# Substitutions in a minibinder against a Pseudonocardiaceae regulatory protein

The surface covered on the target, a bacterial regulatory protein from Pseudonocardiaceae, was a mostly helical patch where nonpolar side chains lay among charged and polar ones.

Target sequence: MNDDGDRSDDRGGSDHRRDGGPAAPGLRERKKLATREAVRAATVRLTERYGLDAVTVERIAREADVAVRTFFNHFPSKEDAVLDAVRSRAAELIEAFAHRPPGESLIDAVREAALTVIDRDDARGRDHLVALRLVRDAPTLRAHEMTVLAEQEEALAAAIATRLGTGPATGTLAVAAAAAALAALRVAMSSWLARPGADTGSGSGSGSGSGSGSGELPARSREALREEIDRAFAGLALLVGAPRTP

Starting binder, 68 residues: SEKLIAYIRMLRAFGGPKAAEELAETYKKKGAKAAAKLAVKKLKKYYGPNHEKDNPDFSEEEILKDLQ

The patch comprised target V57, E58, V68, R69, F72, N73 and H74 in helices, and A67, F75 and P76 in loops. All structures and outcomes here were computed predictions, not laboratory measurements.

Each variant was made from, and compared with, the working design, meaning the best so far. Initially this was the starting binder, which could not be placed confidently on the target. Residues below belong to the binder unless marked as the target's.

## A6->V + R9->I

A6->V + R9->I, both in helix 1, gave a poorer predicted binder. The pair added branched hydrocarbon side chains and removed a positive charge, but neither design had a dependable placement, so contacts could not explain the difference.

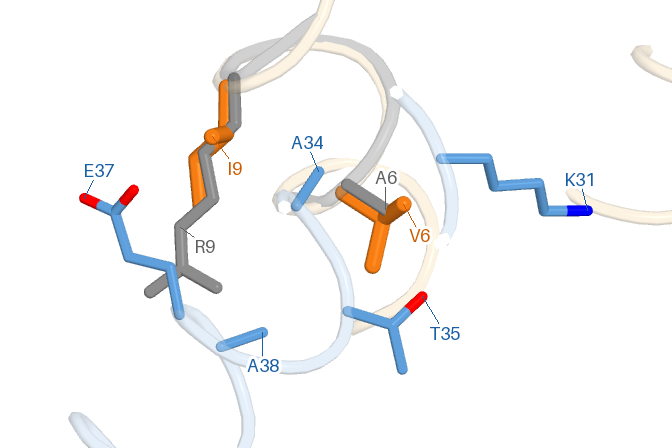
R9->I and A6->V near target K31, A34, T35, E37 and A38, with the old binder laid onto the new pose (old side chains gray, new orange, target residues blue). These views use one predicted model apiece and draw its polar contacts as dashes; a bond that most other predictions lack is treated as absent in the text.

## A6->P + F58->L

With A6->P in helix 1 and F58->L in a loop, predicted binding was greatly improved. The binder now took a defined position, with P6 against target F72 and N73 and L58 grazing target R69. Proline's compact nonpolar ring may have suited the target phenylalanine, although neither substitution was tested alone. This variant became the working design.

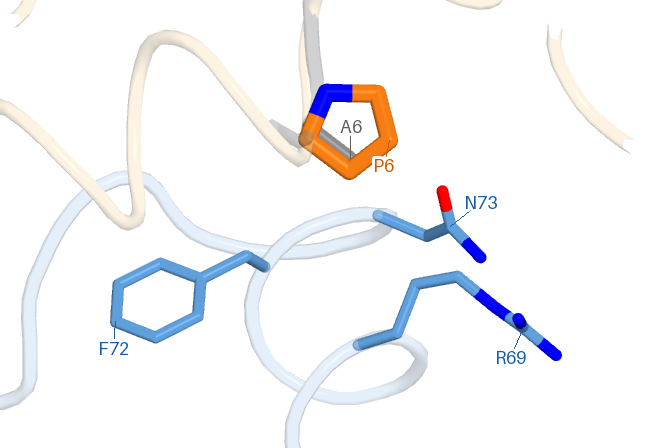
A6->P beside target R69, F72 and N73, with the old binder laid onto the new pose.

## K45->E + D57->G

Combining K45->E in helix 3 with D57->G in a loop was predicted to be harmful. Position 45 made no lasting target contact with either charge. The backbone of D57 had hydrogen-bonded to target R69, which G57 only brushed, perhaps because glycine loosened the loop.

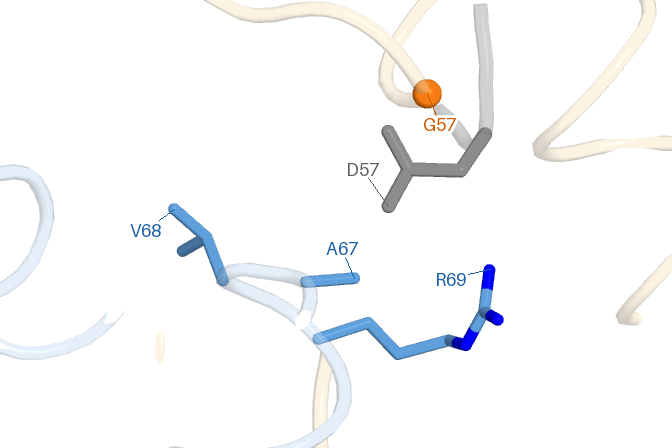
D57->G beside target A67, V68 and R69.

## I8->K + R9->Q + D57->Y

I8->K + R9->Q + D57->Y sharply reduced predicted binding, leaving no reliable placement. I8, in helix 1, had not engaged the target steadily. R9, however, had hydrogen-bonded to the backbone of target F72 and N73 while lying against target F72, F75 and P76. Shorter, neutral glutamine may have failed to reproduce this, and tyrosine may have disturbed the loop's bond to target R69.

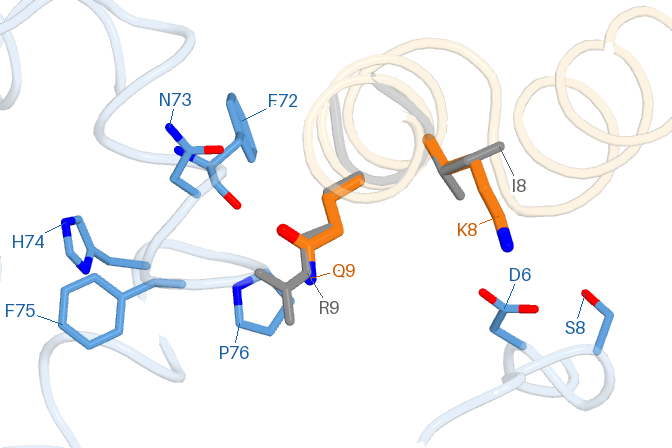
R9->Q and I8->K near target D6, S8 and F72 through P76, with the variant laid onto the earlier pose.

## R9->K + R12->G + Y46->K

R9->K + R12->G + Y46->K made a much poorer predicted binder, whose position was uncertain. Lysine kept the charge of R9 but lacked its flat, hydrogen-bonding guanidinium group. Y46, in helix 3, had hydrogen-bonded to target E58. R12 had no stable target contact, though glycine there could have weakened helix 1.

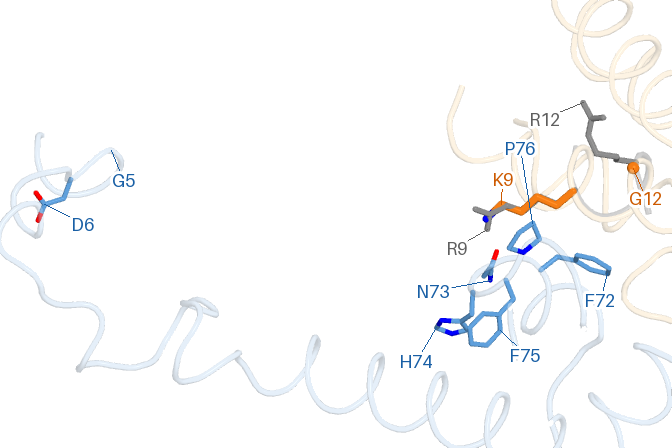
R9->K and R12->G near target G5, D6 and F72 through P76.

## R9->F + A13->V

The helix 1 pair R9->F + A13->V was predicted to be very harmful, and no trustworthy pose remained. Phenylalanine's side chain could not donate arginine's hydrogen bonds to the target backbone. A13 had rested on target F72, where the bulkier valine may have been crowded.

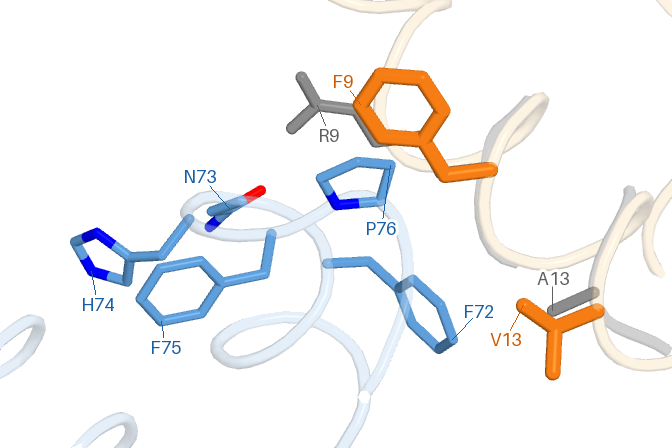
R9->F and A13->V beside target F72 through P76.

## Y7->F + F14->Q

Predicted binding was reduced by Y7->F + F14->Q, also in helix 1. Either ring at position 7 lay against target R69, whereas Q14 lost the contact that F14 had made with target F72. Lost aromatic packing seemed the likelier cause, though the missing tyrosine hydroxyl could have contributed.

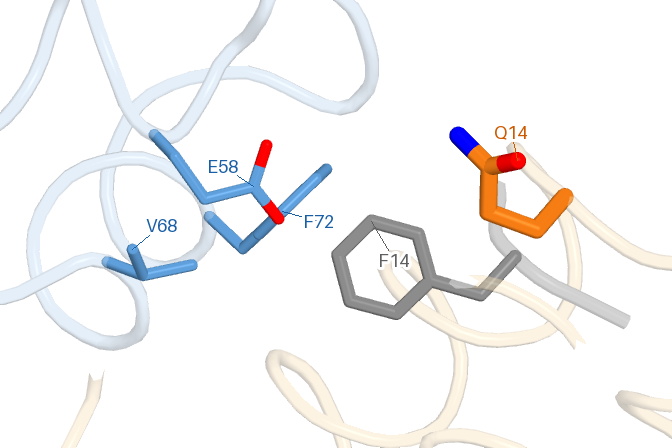
F14->Q beside target E58, V68 and F72.

## K3->A + G15->N + K45->E

K3->A + G15->N + K45->E yielded a better predicted binder. None of these positions held a steady target contact before or after, but F14 gained packing against target V68. The effect was presumably indirect, through altered charge or an adjustment of helix 1, which contained positions 3 and 15. All three substitutions were carried forward.

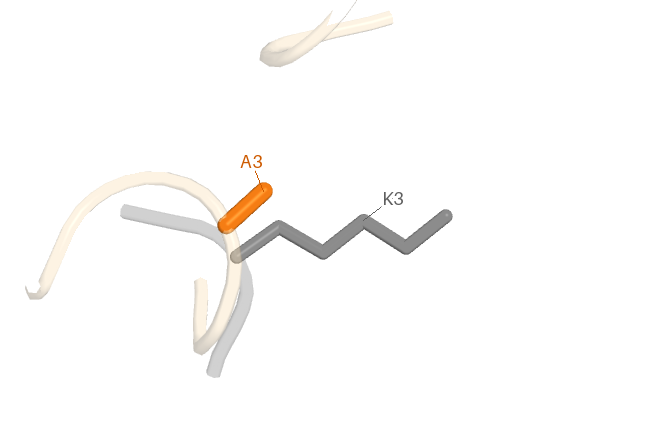
K3->A, with no target residue near enough to be drawn.

## R9->K + Y46->R + D57->S

With R9->K + Y46->R + D57->S, predicted binding was greatly reduced. K9 kept the backbone hydrogen bond and packing at target F72, but lost arginine's contacts with target N73, F75 and P76. Despite its complementary charge, R46 did not replace tyrosine's bond to target E58. S57, like D57, only skimmed target A67, V68 and R69. Elsewhere, P6 lost its packing with target R69, as did M10 with target V68.

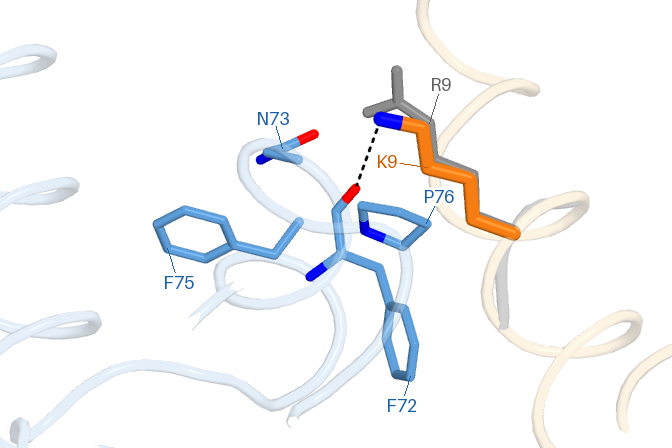
R9->K beside target F72, N73, F75 and P76, with the old binder laid onto the new pose.

## P6->V + K53->E

P6->V + K53->E was predicted to be helpful. Like proline, V6 sat against target R69, F72 and N73, while loop position 53 had no persistent target contact in either form. M10 lost its packing against target V68, so the contacts did not explain the gain. Valine may have offered similar nonpolar bulk with a more regular helical backbone, or the charge reversal may have helped. Both substitutions entered the working design.

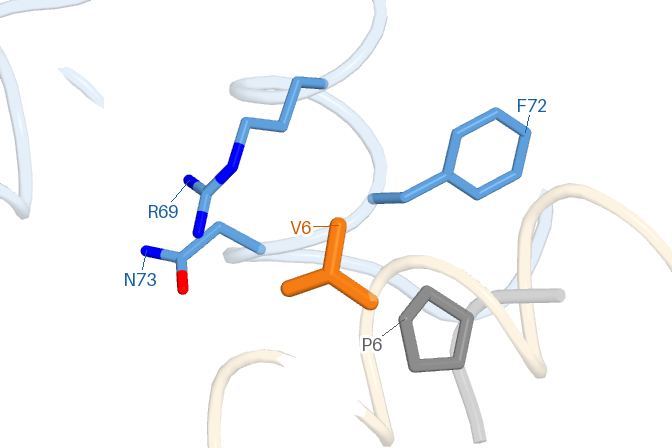
P6->V beside target R69, F72 and N73.

## R9->Y + F14->A + D66->E

R9->Y + F14->A + D66->E produced a far poorer predicted binder. Y9 still met target F72 and P76, but without the hydrogen bond to the target backbone or the contact with target F75. Small A14 lost the ring's packing against target E58, V68 and F72, and Y46 no longer hydrogen-bonded to target E58. In helix 4, E66 preserved aspartate's salt bridge with target R69, suggesting that the damage arose in helix 1.

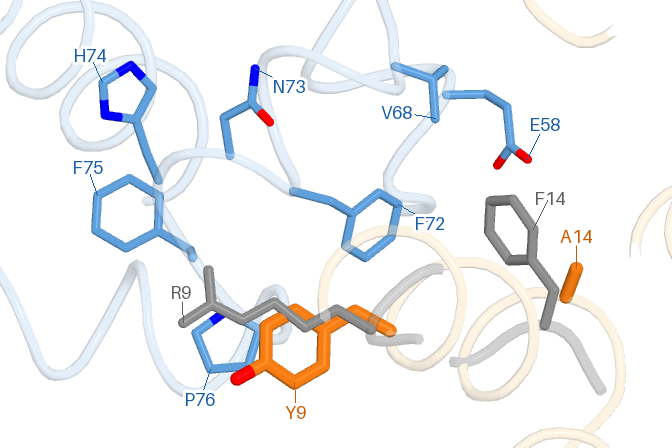
R9->Y and F14->A beside target E58, V68 and F72 through P76.

## R9->I + D57->G + D66->L

R9->I + D57->G + D66->L was predicted to be strongly harmful, and the binder could no longer be placed reliably. Hydrocarbon side chains could supply neither the hydrogen bond from R9 to the backbone of target F72 nor the salt bridge from D66 to target R69. D57 had only grazed target A67.

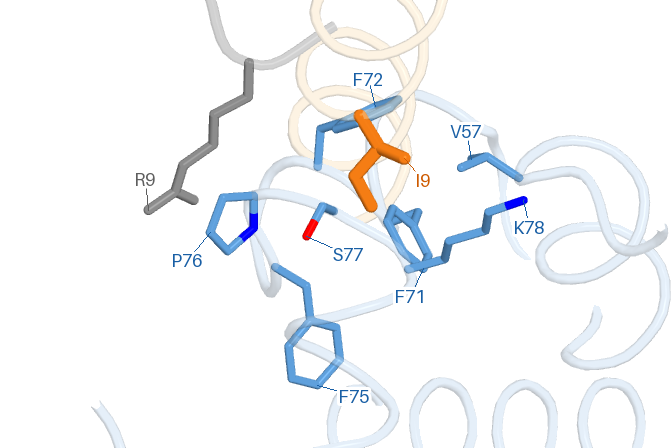
R9->I near target V57, F71, F72, F75 and P76, with the variant laid onto the earlier pose.

## F14->L + D66->V

Predicted binding was much reduced by F14->L + D66->V. Whereas F14 had spanned target E58, V68 and F72, leucine merely brushed the glutamate. V66 traded the salt bridge with target R69 for a glancing contact. Loss of the broad ring, the negative charge or both could have been responsible.

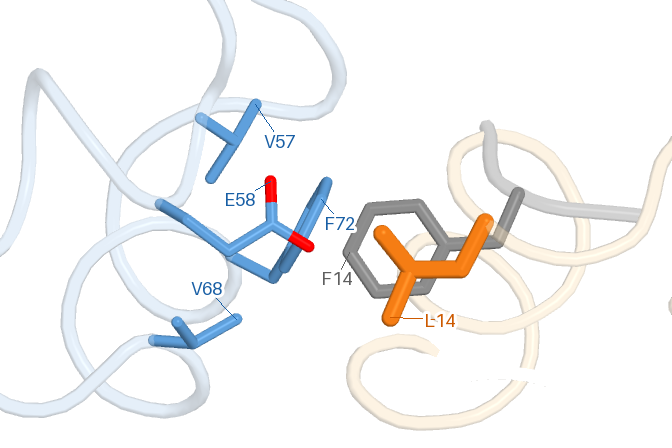
F14->L beside target V57, E58, V68 and F72.

## R9->K + L58->E

R9->K + L58->E gave a much poorer predicted binder with no settled pose. Positive charge alone again appeared insufficient to replace arginine against target F72, F75 and P76. However, the loop also changed, with a carboxylate replacing the leucine that had lightly touched target R69.

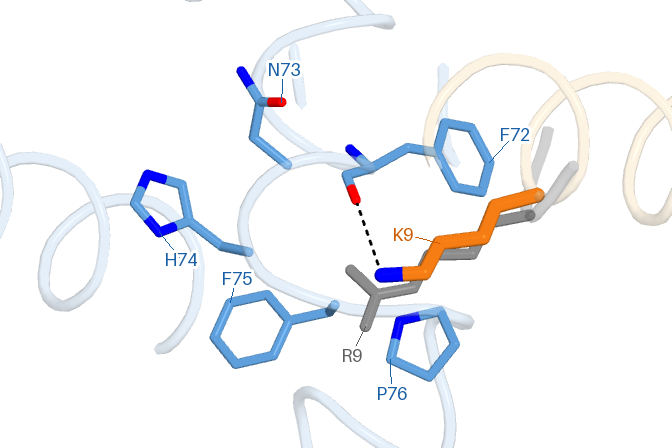
R9->K beside target F72 through P76.

## R9->M + D57->L

R9->M + D57->L greatly reduced predicted binding and left the placement uncertain. Methionine offered a long, flexible side chain but no hydrogen-bond donor for the backbone of target F72. This probably mattered more than replacing D57, whose contact with target A67 was marginal.

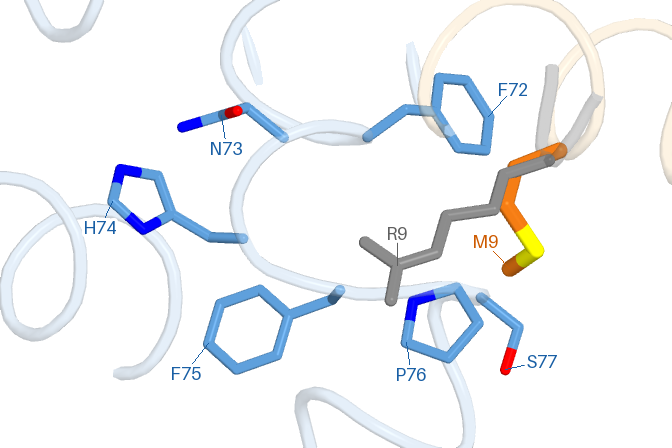
R9->M near target F72 through S77, with the variant laid onto the earlier pose.

## R9->N + Y46->T + D57->R

R9->N + Y46->T + D57->R was predicted to be very harmful, and no dependable complex emerged. Asparagine and threonine, although polar, were probably too short to reach target F72 and E58 as R9 and Y46 had. R57 also put a positive charge into the loop near target R69.

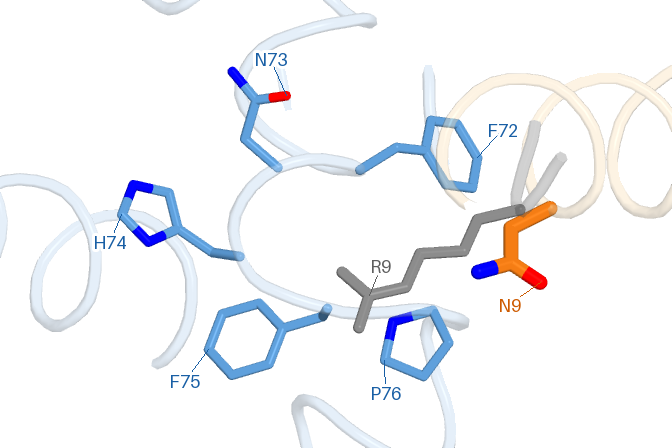
R9->N beside target F72 through P76.

## The final design and the target's preferences

The best design overall arose from the P6->V + K53->E variant. It differed from the start by K3->A + A6->V + G15->N + K45->E + K53->E + F58->L and was a far better predicted binder, with a confidently modelled interface.

Final sequence: SEALIVYIRMLRAFNGPKAAEELAETYKKKGAKAAAKLAVKKLKEYYGPNHEEDNPDLSEEEILKDLQ

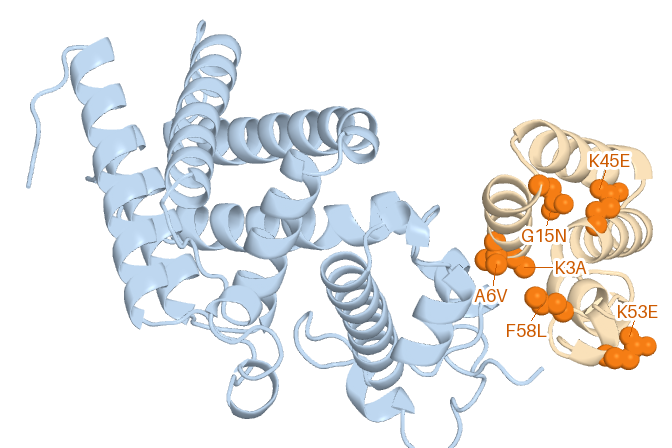
The whole final complex, with the target pale blue, the binder pale orange and side chains that differ from the start as orange spheres.

The predictions favored a nonpolar face on helix 1 around target F72: compact V6, flexible M10, small A13 and aromatic F14, which also reached target E58 and V68. At position 9 they favored arginine, which combined a hydrogen bond to the backbone of target F72 with packing against target F72, F75 and P76. Every variant lacking it fared worse, although each carried other substitutions too.

The target's charged residues were best matched by polar partners. Target E58 took hydrogen bonds and packing from Y46 and Y47, while target R69 met Y7 in the same way and formed a salt bridge with an acidic residue at position 66. The combined substitutions argued against replacing R9 even with lysine, removing the rings at positions 14 and 46, or making position 66 nonpolar.